# Designing a Minibinder for an Acidic Surface of a Sel1 Repeat Protein

A surface crowded with carboxylates is well served by water, and a binder must compensate for every one that it covers. The site considered here, on a Sel1 repeat family protein from Micromonosporaceae, poses this problem on helices where aspartates and a glutamate are interspersed with leucines and valines.

The target sequence is: MPSMRDQPTAQQLLTLARAGDLEPILHLCDLDGHGDLLAYKWLTVAADFGHDDADDLIDDVLQVTSLRYDDDSSLTGEVHFELGVAYLTGGDGLPVDPELARRHLTAAADARYPAGIQGGDELVEAARAALTGGDRPLFDAIYPPAT

The starting design, an 88-residue minibinder, is: MSKKQKIRKKYLVRRLKGFTKEEAIEYLKNYLKRLIEKYGLDEEWEEIKEKIIPNVKSAEELKEFIKKLSGIKGVDFLKEVYDEVFEQ

All structures and effects described here are computational predictions, assessed at the interface and not measured. Each candidate is made from the incumbent, the best design so far, and compared with it. Edited residues always belong to the binder.

## The loop and the second helix

The first candidate carries Phe19→Arg, in a loop where the phenyl ring rests against the target's Leu67 and Arg68. It is predicted to perform worse than the incumbent. The arginine hydrogen-bonds to the backbone of target Val64 but gives up both packing contacts, probably a poor exchange so near the target's own positive charge.

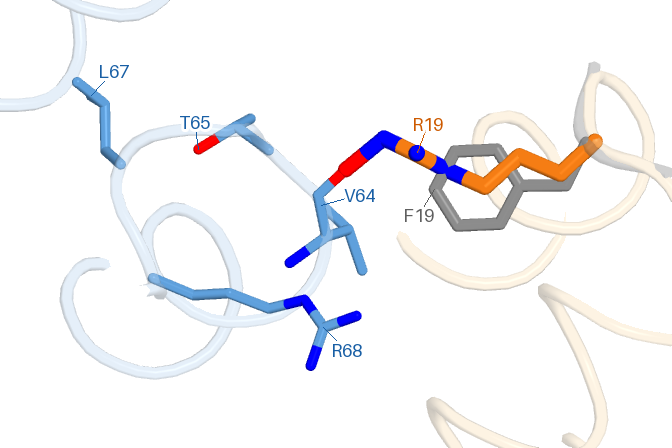
Phe19→Arg beside target Val64, Leu67 and Arg68, with the old side chain in gray, the new one in orange and target residues in blue. The close-ups each come from a single predicted structure, whose polar contacts are dashed; some don't hold up in repeat predictions, and the text doesn't count them.

Ile7→Ala/Tyr27→His alters both the first helix, where Ile7 touches target Glu23, and the second, where Tyr27 lies across target Gln63, Val64 and Leu67. The pair sharply reduces predicted binding. Ala7 makes no steady contact, while His27 hydrogen-bonds to the Gln63 backbone but loses Leu67. Diminished nonpolar coverage is a plausible cause, though neither edit can be blamed alone.

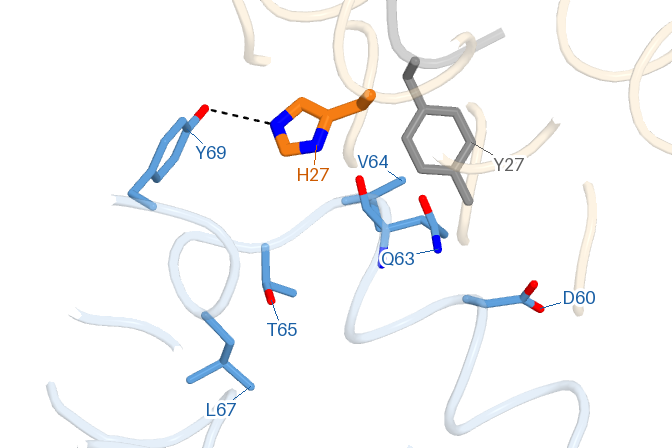
Tyr27→His near target Gln63, Val64 and Leu67.

Arg34→Glu replaces a second-helix residue that both packs against and hydrogen-bonds to target Gln63. With this edit applied, binding is predicted to weaken. The glutamate only grazes Gln63, and its charge is probably unwelcome on an acidic surface.

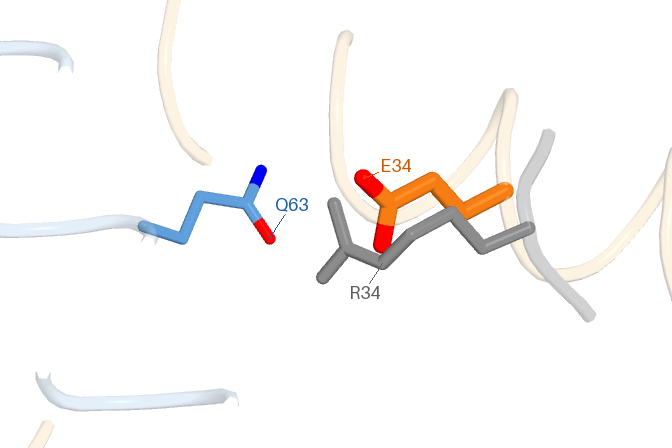
Arg34→Glu beside target Gln63.

## The contact face of the first helix

Arg14→Glu reverses the charge of a residue that forms a salt bridge with target Asp30. The modelled complex remains about as stable as before, and the incumbent is retained. Glu14 has no steady partner, but the binder's Arg15 gains a hydrogen bond to the backbone of target Cys29 and is no longer close to target Arg68. These adjustments may offset the lost bridge.

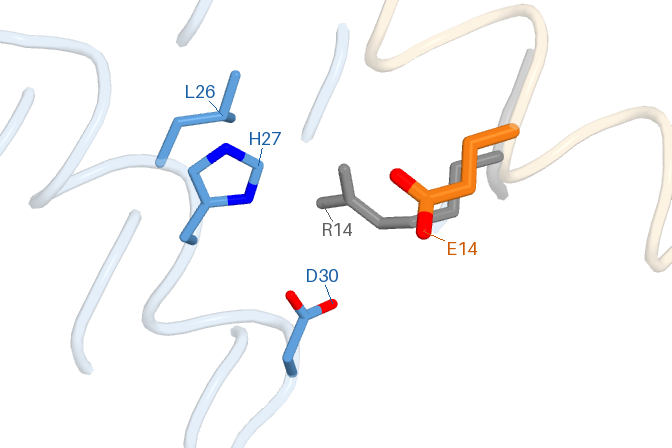
Arg14→Glu near target Leu26, His27 and Asp30.

Arg8→His changes a side chain that runs along target Asp56 and Leu57 and pairs with Asp60. Judged against the incumbent, it confers diminished predicted binding. Histidine still touches Leu57 and hydrogen-bonds to Asp60, but the salt bridge and the Asp56 contact disappear. A shorter, largely neutral residue seems ill suited to these two carboxylates.

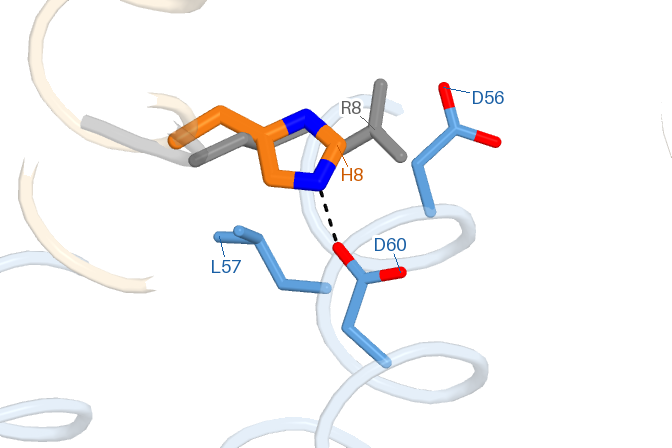
Arg8→His with target Asp56, Leu57 and Asp60.

Lys4→Arg lies near the start of the helix, where lysine contacts target Asp53 and forms a salt bridge with Asp56. The arginine form is predicted to perform on a par with the incumbent and is not adopted. It retains only the Asp53 contact, which suggests that this particular bridge contributes little.

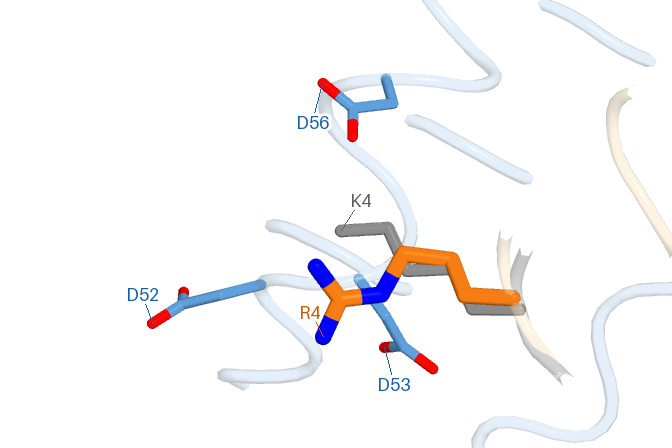
Lys4→Arg near target Asp52, Asp53 and Asp56.

Tyr11→Asp substitutes a ring that sits among the target's Leu26, Cys29, Asp60, Val61 and Val64. Its effect is a steep fall in predicted binding, and the binder can no longer be placed reliably. The likely reason is that a small carboxylate leaves this mostly nonpolar patch unfilled while bringing negative charge near Asp60.

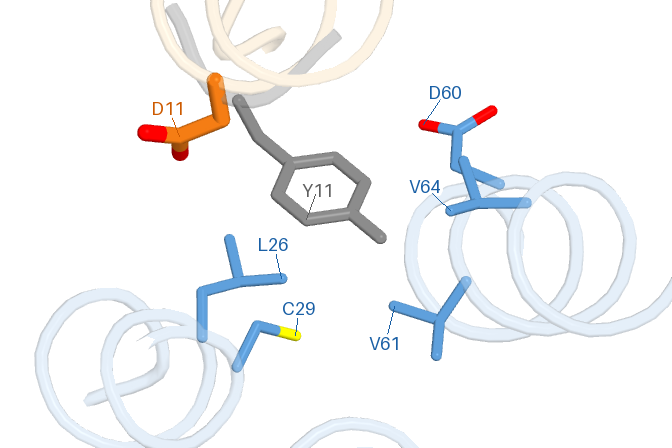
Tyr11→Asp, laid onto the earlier design's pose, among target Leu26, Cys29, Asp60, Val61 and Val64.

Arg8→Tyr/Tyr11→Phe changes both the arginine paired with target Asp60 and the ring on that patch. With both applied, predicted binding is greatly reduced, and no dependable pose emerges. Loss of the charge at position 8 would agree with the histidine result, but the missing hydroxyl at position 11 may also matter.

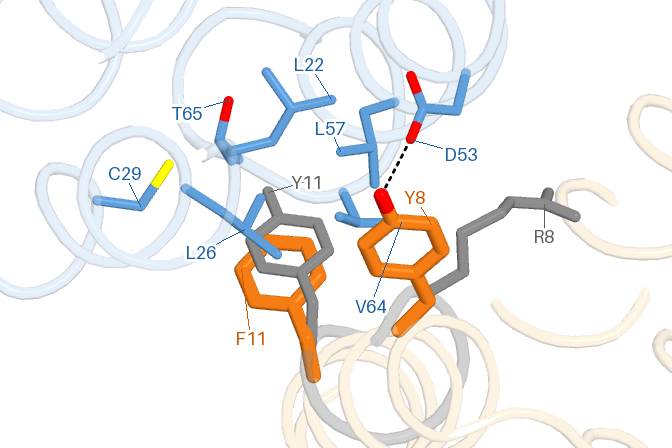
Arg8→Tyr/Tyr11→Phe with target residues including Leu26, Cys29, Leu57 and Val64.

Arg8→Glu/Lys10→Arg involves two salt bridges, to target Asp60 and Glu23 respectively. Owing to these edits, the modelled complex weakens severely and its geometry becomes uncertain. Repulsion of Glu8 by target Asp56 and Asp60 is the natural inference, since position 10 keeps its charge, although the edits are not separated.

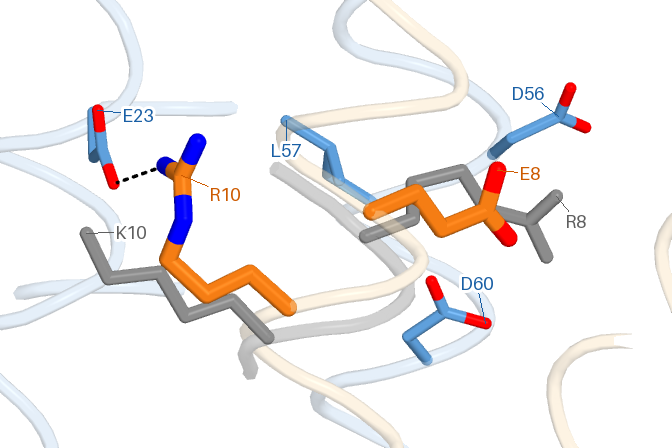
Arg8→Glu/Lys10→Arg near target Glu23, Asp56, Leu57 and Asp60.

## Where the first helix meets its neighbors

Leu12→Phe/Phe19→Val enlarges a first-helix residue touching target Asp60 and shrinks the loop residue on target Leu67 and Arg68. Relative to the incumbent, it confers much poorer predicted binding, without a trustworthy pose. Crowding at position 12 and lost coverage at position 19 are both possible causes.

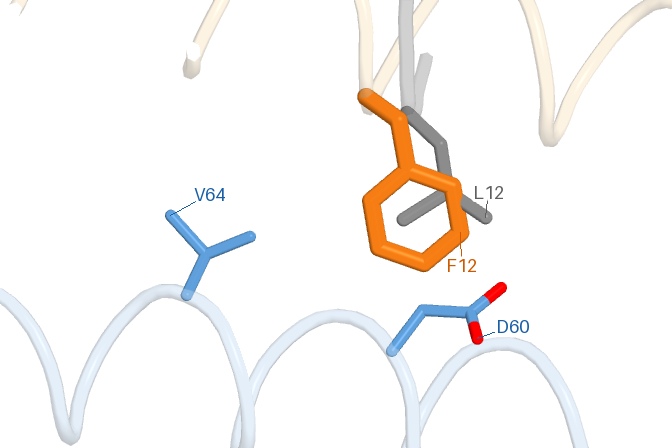
Leu12→Phe beside target Asp60 and Val64.

Arg15→Phe/Arg34→Tyr replaces two arginines with aromatics. Arg15 pairs with target Asp36 and packs against Cys29 and Val64, albeit close to the like-charged Arg68, while Arg34 engages target Gln63. This form is predicted to perform far worse than the incumbent, and its placement is unresolved. Losing the Asp36 bridge may be responsible, but Tyr34 cannot be excluded.

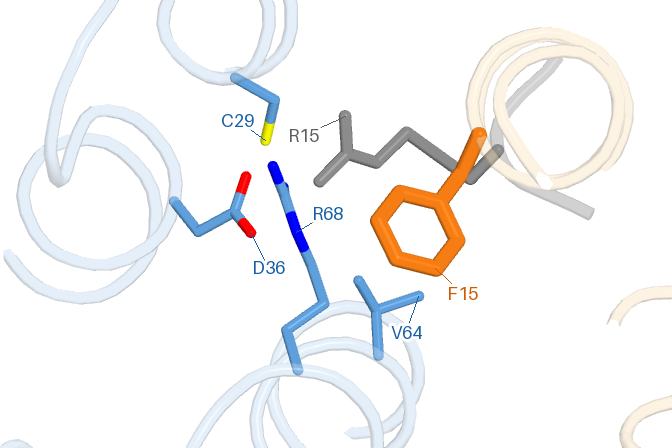
Arg15→Phe among target Cys29, Asp36, Val64 and Arg68.

## The second helix and adjoining positions

Arg34→Phe, made alone, again replaces the hydrogen-bonding partner of target Gln63. The edit boosts predicted binding, and this candidate becomes the incumbent. Phe34 packs against target Asp59 as well as Gln63. Elsewhere in the binder, Arg8 gains a salt bridge to Asp56, Tyr27 a hydrogen bond to the Asp60 backbone and Tyr31 a contact with Asp59, while Tyr11 loses Val64 and Tyr27 loses Leu67. The benefit may therefore come from both the ring's packing and a resettling of the interface.

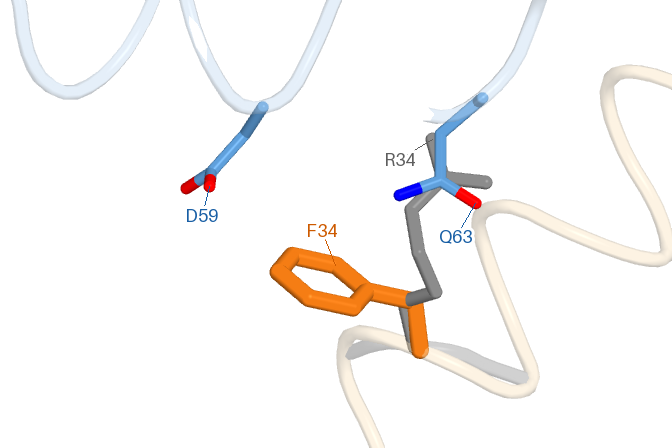
Arg34→Phe beside target Asp59 and Gln63, with the old binder laid onto the new pose.

Phe34→His puts a smaller, polar ring in place of the one lying on target Asp59 and Gln63. With it applied, binding is expected to decline. Histidine keeps both contacts and adds a hydrogen bond to Asp59, although the binder's Tyr31 loses its contact with that residue. The new bond apparently does not repay the cost of drawing polar groups out of water.

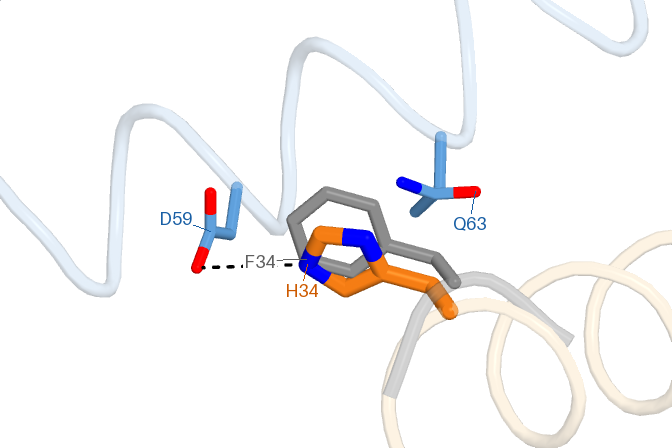
Phe34→His beside target Asp59 and Gln63.

Glu23→Lys/Tyr27→Leu edits the second helix twice. The binder's Glu23 only brushes target Leu67 and Arg68, whereas Tyr27 packs against target Gln63 and Val64 and hydrogen-bonds to the Asp60 backbone. Owing to the pair, the modelled complex strengthens, and both edits pass into the new incumbent. Leu27 lies on Val64 and Leu67, the binder's Tyr11 regains Val64, and Lys23 scarcely reaches Leu67. Better nonpolar packing and a more positive overall charge could each contribute, and the credit cannot be divided.

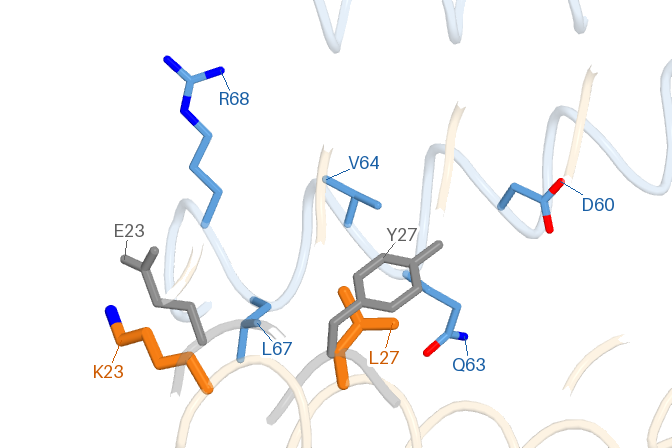
Glu23→Lys/Tyr27→Leu near target Asp60, Gln63, Val64, Leu67 and Arg68.

Leu12→Ile/Ser58→Thr combines a first-helix residue touching target Asp60 with a loop residue that has no steady target contact. Judged against the incumbent, it confers weaker predicted binding. Ile12 still touches Asp60 and Thr58 remains unengaged, so the contacts do not explain the decline.

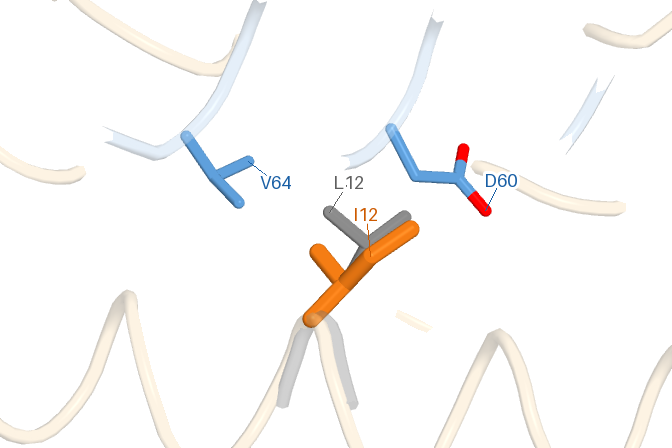
Leu12→Ile beside target Asp60 and Val64.

Leu27→Ile/Tyr31→Glu replaces the leucine on target Val64 and Leu67 and a tyrosine that hydrogen-bonds to target Asp60 while packing against it and Gln63. This form is predicted to perform worse than the incumbent. Ile27 trades Leu67 for Gln63, and Glu31 pairs with target Arg68 but abandons Asp60, while the binder's Phe34 shifts from Asp59 to Arg68. The new salt bridge seemingly fails to compensate for these combined losses.

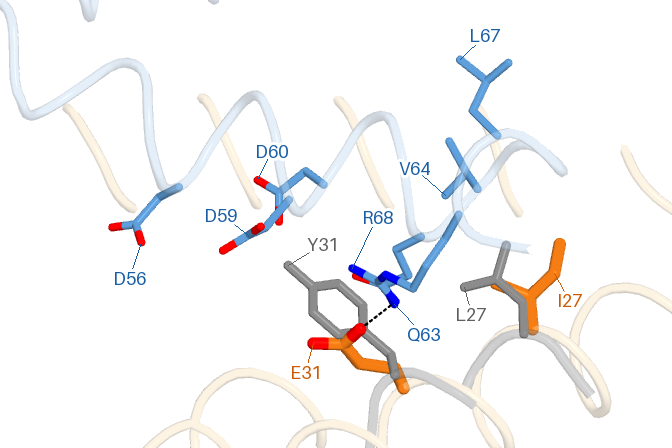
Leu27→Ile/Tyr31→Glu near target Asp59, Asp60, Gln63, Val64, Leu67 and Arg68.

## The assembled interface

The best design overall carries Glu23→Lys/Tyr27→Leu/Arg34→Phe. It is predicted to bind far better than the starting design, and its interface is modelled with confidence.

Its sequence is: MSKKQKIRKKYLVRRLKGFTKEKAIELLKNYLKFLIEKYGLDEEWEEIKEKIIPNVKSAEELKEFIKKLSGIKGVDFLKEVYDEVFEQ

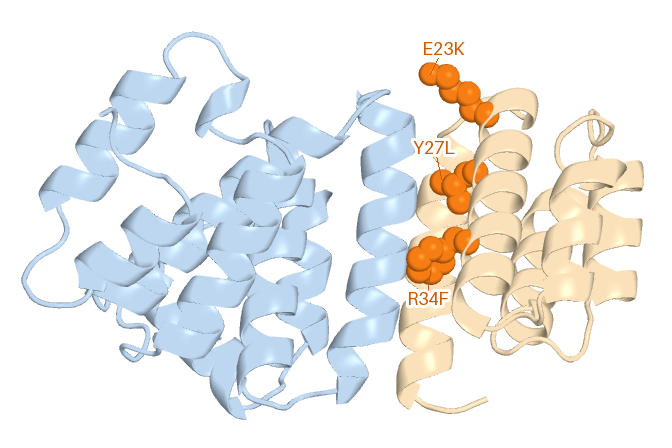
The whole final complex, with the target in pale blue, the binder in pale orange and the side chains that differ from the start as orange spheres.

The predictions favor a first helix that combines nonpolar packing with well-placed positive charge. Position 11 suits a large ring such as tyrosine on the target's Leu26, Cys29, Val61 and Val64, and position 8 suits arginine, paired with target Asp56 and Asp60. Arg15, which bridges to target Asp36, and Leu12 are prudent to keep, though both are changed only alongside other edits. Positions 4 and 14 appear more tolerant.

Along the loop and second helix, the predictions favor nonpolar coverage: Phe19 on target Leu67, and Phe34 against target Asp59. Leu27 on target Val64 and Leu67, accompanied by Lys23, and Tyr31, hydrogen-bonded to target Asp60, also belong to the preferred arrangement, although their individual contributions are not isolated. The changes to avoid are acidic residues at positions 11 and 34, loss of the positive charge at position 8, and the exchange of established packing for a single new hydrogen bond or salt bridge.